# Nanobody mutations against a RelE/ParE family toxin

The target was a type II toxin-antitoxin system RelE/ParE family toxin from Peptococcus.

Target sequence: METVLLDDNRQLAQFLKQQRVSQEVFLQRALVRYRDVVRLHPEKIKTVPGAKHKGAMIFEFKLPFEAYRSFRVAFVRQDRQLRIIFASHEIKKKEFTKALKKTALVD

Starting nanobody, numbered sequentially along the chain: EVQLQESGGGLVQAGGSLRLSCAASGRTYSLDRLGWFRQAPGKEREFVAEISWISGITYYADSVKGRFTISRDNAKNTVYLQMNSLKPEDTAVYYCAADDWFADDDYYWGQGTQVTVSS

Predicted structure:
Amino acid sequence: METVLLDDNRQLAQFLKQQRVSQEVFLQRALVRYRDVVRLHPEKIKTVPGAKHKGAMIFEFKLPFEAYRSFRVAFVRQDRQLRIIFASHEIKKKEFTKALKKTALVD
Amino acid sequence: EVQLQESGGGLVQAGGSLRLSCAASGRTYSLDRLGWFRQAPGKEREFVAEISWISGITYYADSVKGRFTISRDNAKNTVYLQMNSLKPEDTAVYYCAADDWFADDDYYWGQGTQVTVSS
């Protein structure tokens, strides 16, 4: 995987604004974490059951962040590009999935 | 599971220095990040510093930036907190914390070490 991008959508924009996190910092942290997960613990990148975004399977992983915070991140991938579509402070998988499925991001 | 043991606390005069250590044992191959928190009497436990075990990325609370440095020695499964220019308001019990790749929302905590900074 070569690049990480943010999807241009309202849900993700509101999350970043509410958390007072710049897109650049968020992307840098997500890229570093994704590379570490793929290299060391690829089993921690899992599909979100029963959810697709514009026909693509949705994947998720936990993103440790500043001051011992943690987020969970949902993304789709194609070839060598990862596009983040959703993020939440809700790190429990069931609650994260519920929040994601309430959005128009899920088919 | 991971066990954490802090050391290096004590009494020091304002302006002085101390170095805290946190040795991890047990399932250390799965460590994700380690950090330090502190709790002064009558106050809530607060974040001090953290370090990613794999990437080495650090983060500090504003109140300690420029004075405290977190570092790691992966071979010894140990994290250090170098505390310089200590102030009386740094007086607290300092706790080491860790999470790992398999514990989604659990942290491991040490028992704490007292740091007392006299004026």
């Amino acid at each position: 995987m070569e690049t990480v991008l943010l999807d241009d959508n309202r849900q993700l924009a509101q999350f970043l604004k509410q958390q007072r996190v710049s897109q650049e910092v968020f992307l840098q942290r997500a890229l570093v974490r994704y590379r570490d997960v793929v290299r060391l613990h690829p089993e921690k990148i899992k599909t979100v059951p029963g959810a697709k975004h514009k026909g693509a399977m949705i994947f998720e992983f936990k993103l440790p962040f500043e001051a011992y915070r943690s987020f969970r991140v949902a993304f789709v991938r194609q070839d060598r590009q990862l596009r983040i579509i959703f993020a939440s402070h809700e790190i429990k998988k069931k609650e994260f999935t519920k929040a994601l499925k309430k959005t128009a991001l899920v088919d | 599971e991971v066990q954490l043991q802090e050391s290096g606390g004590g009494l020091v005069q304002a302006g002085g220095s101390l170095r805290l250590s946190c040795a991890a044992s047990g399932r250390t191959y799965s460590l994700d990040r380690l950090g330090w928190f502190r709790q002064a009497p009558g106050k809530e436990r607060e974040f001090v510093a953290e370090i990613s075990w794999i990437s080495g990325i650090t983060y500090y609370a504003d109140s300690v930036k420029g004075r405290f440095t977190i570092s790691r020695d992966n071979a010894k499964n140990t994290v250090y907190l170098q505390m310089n220019s200590l102030k009386p308001e740094d007086t607290a019990v300092y706790y080491c914390a860790a999470d790992d790749w398999f514990a989604d929302d659990d942290y491991y905590w040490g028992q704490g070490t007292q740091v007392t900074v006299s004026s």

All structures and changes in binding reported here were predicted, not measured.

## Variant 1: D32→M and D105→N

With D32→M in CDR1 and D105→N in CDR3, the modelled interface deteriorated sharply. The two aspartates had formed salt bridges with target R33 and K92, respectively, and the variant could not be placed reliably. Removing both negative charges may have contributed. The starting design remained the running best.

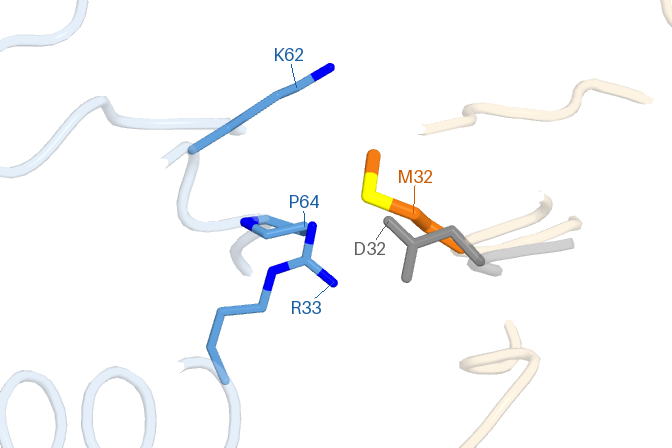
D32→M near target R33, K62 and P64, with the old side chain gray, the new one orange and target residues blue. Each close-up shows one of several predicted models, with close polar atoms joined by dashes; the text counts only contacts that most of the models share.

## Variant 2: I54→V and Y107→W

I54→V in CDR2 and Y107→W in CDR3 were predicted to improve binding, and both were carried forward. The smaller valine still lay against target L40. Tryptophan kept the packing on target Y68 but lost tyrosine's hydrogen bond to that residue's backbone. Binder G35 gained a backbone hydrogen bond to Y68, and binder I57 settled against target R29, suggesting a closer overall fit.

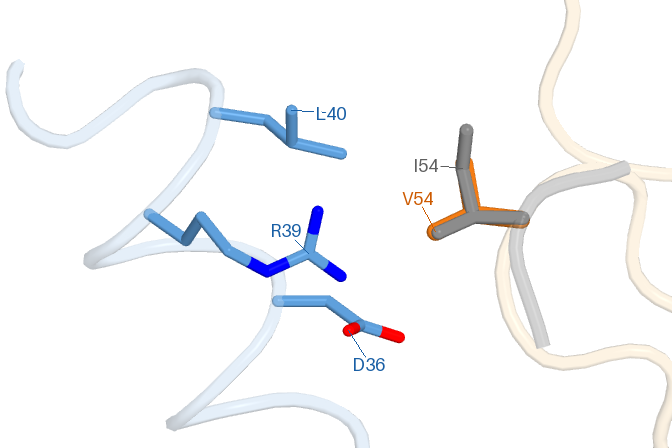
I54→V beside target D36, R39 and L40.

## Variant 3: T58→G and A103→Y

Combining T58→G in CDR2 with A103→Y in CDR3 put the variant behind in the prediction. Glycine lost a faint contact with target R29, while the backbone at 103 gained a hydrogen bond to target K62. Binder I57, Y59 and A97 lost packing on target R29, A67 and Y68, respectively, perhaps because glycine loosened CDR2.

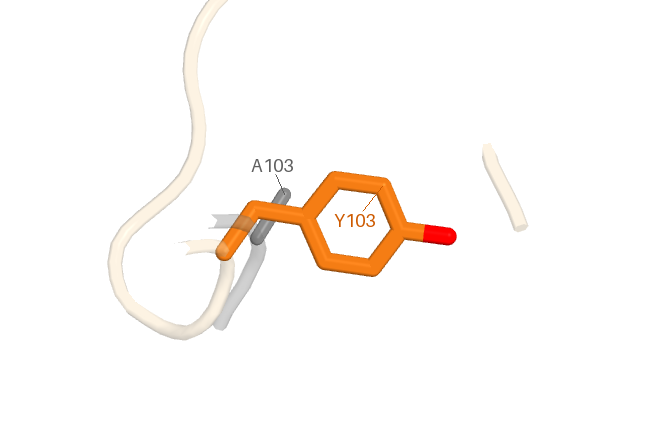
A103→Y, with no target residue close enough to be drawn.

## Variant 4: I57→G, D100→Q and A103→Q

I57→G in CDR2, with D100→Q and A103→Q in CDR3, was expected to reduce affinity. Both glutamines gained hydrogen bonds to target K62, but through their backbones. Glycine gave up isoleucine's packing on target R29 and V32, and several contacts with target Y68 disappeared. These losses probably outweighed the gains.

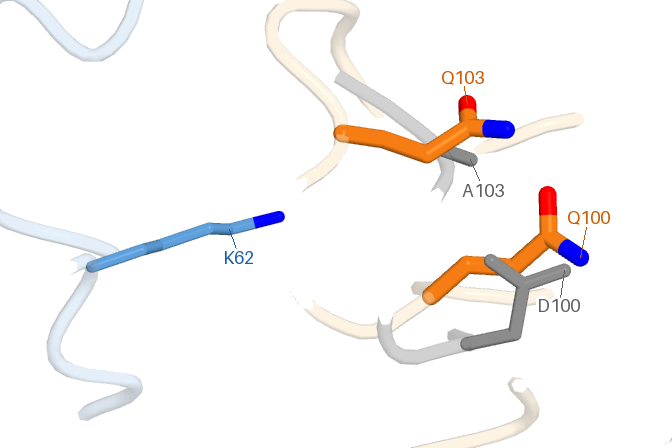
A103→Q and D100→Q near target K62.

## Variant 5: I57→A and W101→Y

I57→A together with W101→Y in CDR3 was predicted to impair binding severely. Alanine, like glycine, no longer reached target R29 and V32, suggesting that position 57 needed a larger side chain. Tyrosine retained tryptophan's contacts with target R33, V37 and H41 and exchanged D36 for K44, a modest change that did not explain the size of the drop.

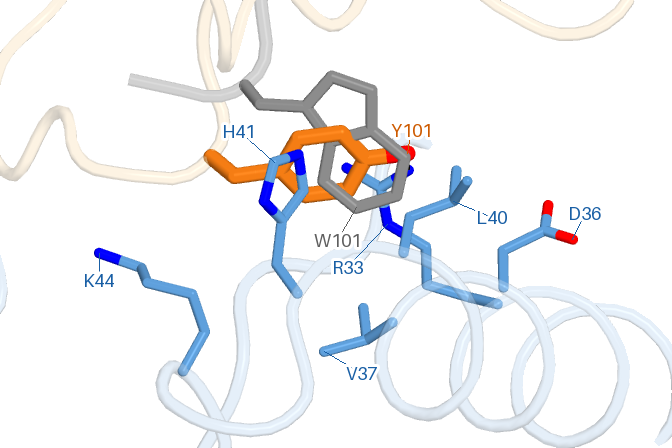
W101→Y among target R33, D36, V37, L40, H41 and K44.

## Variant 6: R33→V, I57→V and D106→N

The variant carrying R33→V in CDR1, I57→V and D106→N in CDR3 came out ahead in the prediction and became the running best. At binder position 33, valine kept the packing on target P64 but gave up arginine's contact with Y68 and hydrogen bonds to F65, R69 and S70. V57 only grazed target V32, and N106 newly brushed target I91.

The nanobody also shifted. Its E50 left the backbone of target Y68 and formed a salt bridge with target R29, while framework R45 took over from F47 against Y68. Removing a long, charged side chain may have allowed this arrangement, although no mutation was tested alone.

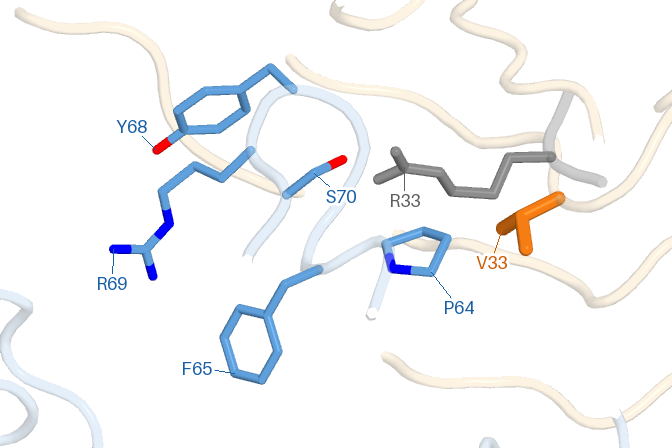
R33→V near target P64, F65, Y68, R69 and S70.

## Variant 7: V33→M and W107→K

V33→M and W107→K were expected to reduce affinity greatly. Valine had rested on target P64, while tryptophan had covered P64, A67 and Y68 and hydrogen-bonded to S70 and the R69 backbone. No dependable complex emerged. Lysine probably replaced the broad ring poorly and brought positive charge to a basic surface, and methionine may have crowded the site.

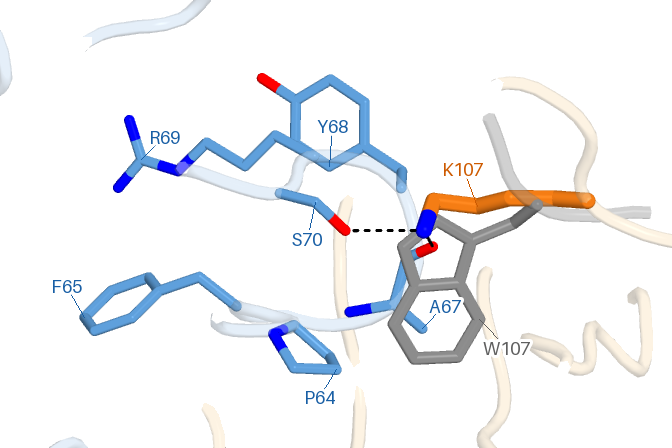
W107→K beside target P64, F65, A67, Y68, R69 and S70.

## Variant 8: E50→S and Y59→F

The CDR2 mutations E50→S and Y59→F left the variant far behind in the prediction. E50 had paired with target R29 and hydrogen-bonded to the backbone of E66 and A67, while Y59 had lain against R29. The new binding geometry was uncertain. Since phenylalanine preserved the ring, the short, uncharged serine was the likelier cause.

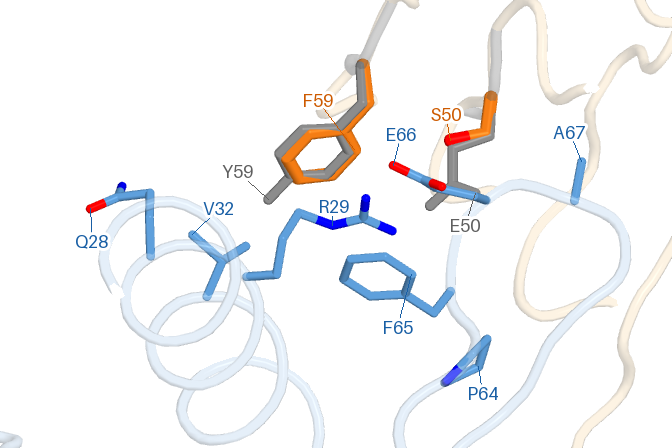
E50→S and Y59→F laid onto the earlier pose, near target R29, V32, E66 and A67.

## Variant 9: D32→V, V54→L, Y59→R and D99→F

After D32→V, V54→L, Y59→R and D99→F, the modelled interface deteriorated markedly, with no trustworthy pose. D32 and CDR3 residue D99 had formed salt bridges with target R33 and K62, while V54 and Y59 had contacted target L40 and R29. Removing two acids and introducing arginine near R29 plausibly worsened the charge match.

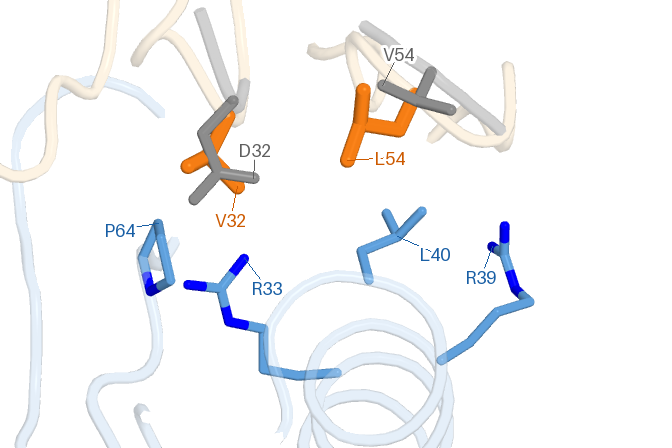
V54→L and D32→V laid onto the earlier pose, near target R33, R39, L40 and P64.

## Variant 10: Y29→S, D32→S, W101→L and A103→I

Y29→S and D32→S in CDR1, with W101→L and A103→I in CDR3, were expected to enhance affinity and were all retained. Position 29 made no stable contact before or after. Serine 32 replaced the salt bridge to target R33 with a hydrogen bond, and binder D99 gained a salt bridge to that arginine, possibly compensating.

Leucine 101 kept target H41 but lost tryptophan's packing on R33, V37 and L40, and I103 preserved the backbone hydrogen bond to target K62. Binder S52 gained a hydrogen bond to target D36, while W107 lost one to target S70.

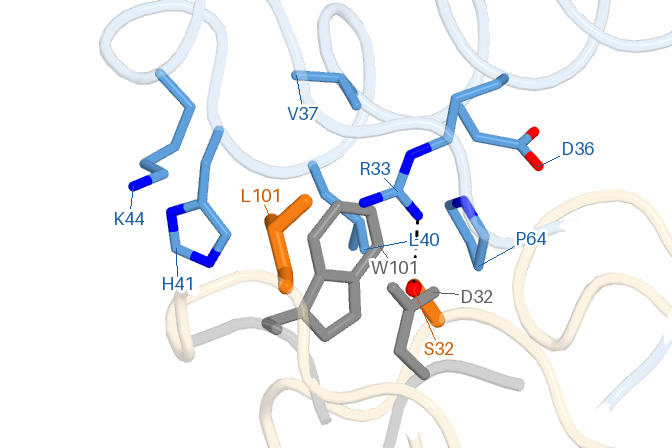
W101→L and D32→S near target R33, V37, L40, H41 and P64.

## Variant 11: S55→N, L101→H, I103→T and N106→A

S55→N in CDR2 and L101→H, I103→T and N106→A in CDR3 were predicted to impair binding heavily. S55 and N106 had hydrogen-bonded to target D36 and S70, L101 had touched target H41, and the I103 backbone had engaged target K62. With no reliable placement, the cause stayed unclear, though greater polarity at 101 may have contributed.

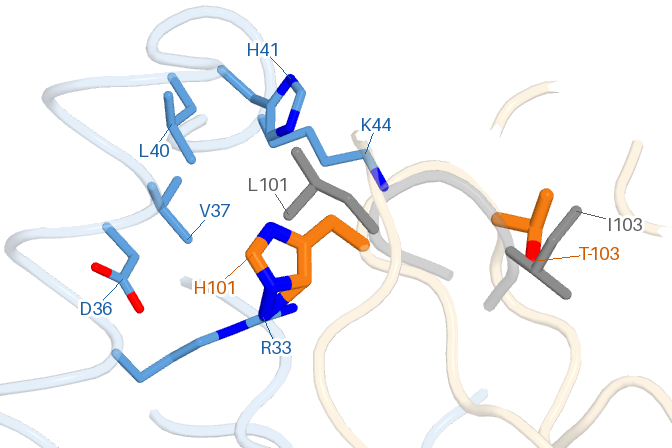
L101→H and I103→T near target R33, V37, L40, H41 and K44.

## Variant 12: L34→M and W53→L

With L34→M in CDR1 and W53→L in CDR2, the modelled interface improved, giving a new running best. Neither position held a lasting target contact before or after, and binder V33 and F47 lost packing on target P64 and A67. The contacts did not explain the gain, which may have reflected loop shape.

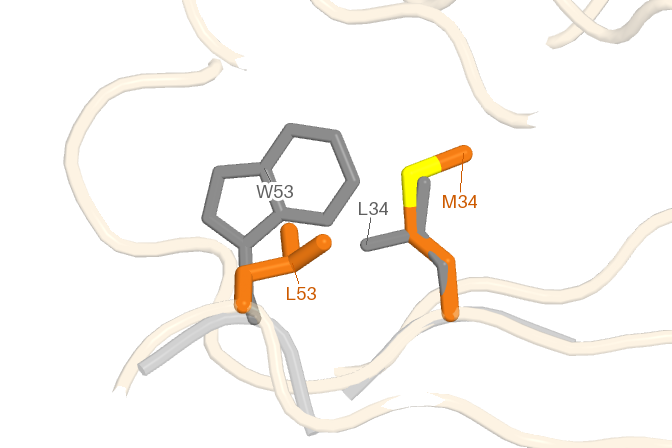
L34→M and W53→L, with no target residue close enough to be drawn.

## Variant 13: L101→I and D105→N

L101→I and D105→N left predicted binding essentially unchanged and were not kept. In the running best, leucine contacted target V37, H41 and K44, and isoleucine retained the first two. Asparagine lost the salt bridge to target K92 and the backbone hydrogen bond to K62, so these appeared dispensable in this setting.

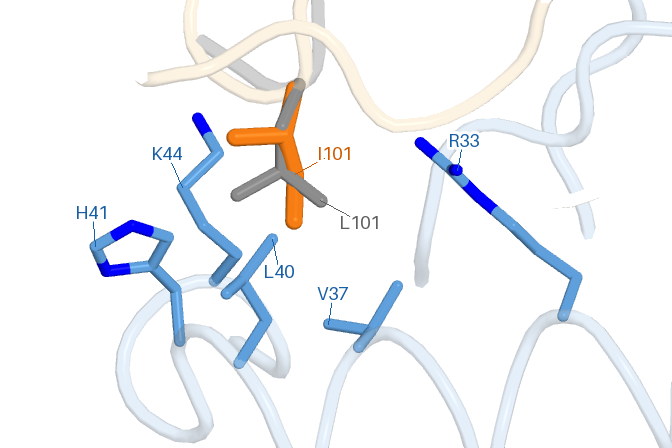
L101→I beside target R33, V37, L40, H41 and K44.

## Variant 14: L101→W and N106→D

The reversions L101→W and N106→D came out level in the prediction, and the running best stood. Tryptophan extended the packing to target R33, D36 and L40. Aspartate lost the hydrogen bond to target S70, while binder W107 regained one. Either the changes offset each other or the extra bulk added little.

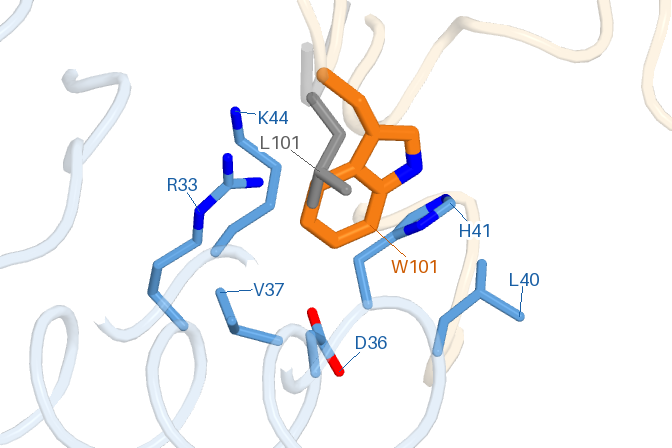
L101→W among target R33, D36, V37, L40, H41 and K44.

## Variant 15: G35→Y, D100→N and L101→D

G35→Y in CDR1, with D100→N and L101→D, was expected to reduce affinity drastically. G35 had skimmed target A67, the D100 backbone had bonded to target K62, and L101 had covered target V37, H41 and K44. The complex could not be modelled confidently. Tyrosine may have been too bulky, and aspartate poorly suited to packing on valine.

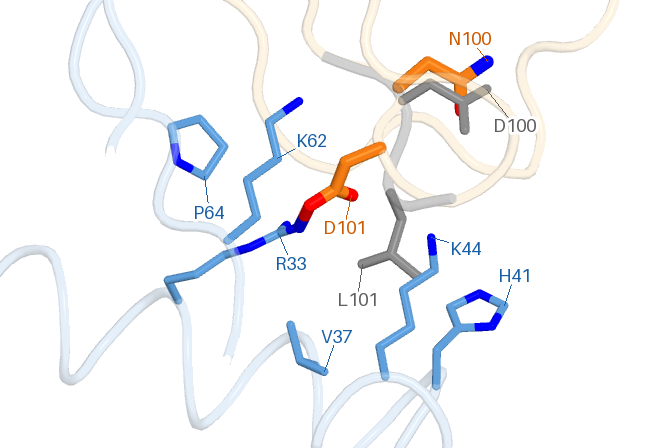
L101→D and D100→N near target R33, V37, H41, K44 and K62.

## Variant 16: E50→K, L101→N and D104→E

E50→K, L101→N and D104→E finished far behind in the prediction, without a credible pose. Lysine reversed the charge facing target R29, probably causing repulsion, and asparagine replaced hydrophobic packing with a polar group. Glutamate kept the charge of D104, which had paired with target R72 and contacted K92 and K93, but its extra length may have fitted poorly.

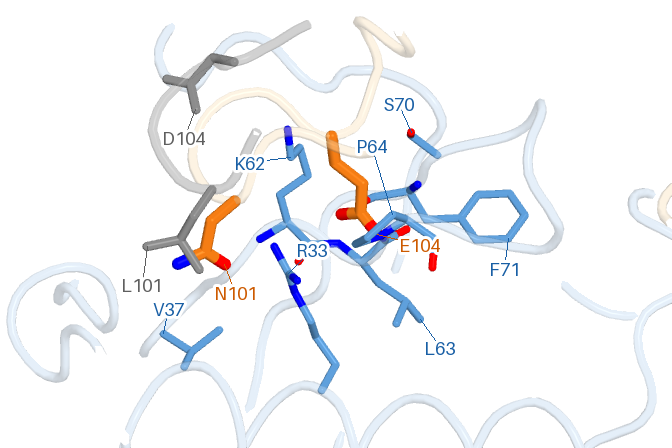
L101→N and D104→E laid onto the earlier pose, near target R33, V37, K62, P64 and S70.

## Final design and target preferences

Variant 12 was the overall best, combining the mutations of variants 2, 6, 10 and 12. It came out far ahead of the start in the prediction, with a confidently modelled interface.

Final sequence: EVQLQESGGGLVQAGGSLRLSCAASGRTSSLSVMGWFRQAPGKEREFVAEISLVSGVTYYADSVKGRFTISRDNAKNTVYLQMNSLKPEDTAVYYCAADDLFIDDNWYWGQGTQVTVSS

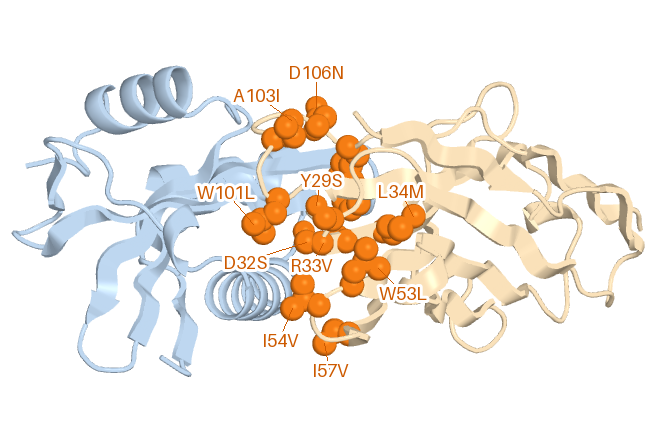
The final complex, with the target pale blue, the binder pale orange and side chains that differ from the start as orange spheres.

Because mutations were made in groups, preferences at single positions remained inferences. The predictions favored acidic binder residues facing the target's basic ones: E50 at R29, D99 at R33 and K62, and D104 at R72. Serine sufficed at binder position 32, and serines 52 and 55 hydrogen-bonded to target D36.

They also favored binder W107 across target P64 to Y68, supported by framework F37, R45 and W109 on Y68. Valine suited binder positions 33, 54 and 57, while leucine, isoleucine or tryptophan at 101 covered target V37 and H41. The predictions disfavored variants that removed the acid at 50 or 99, placed lysine at 107 or bulk at 35, shortened 57 to alanine or glycine, or introduced a polar side chain at 101.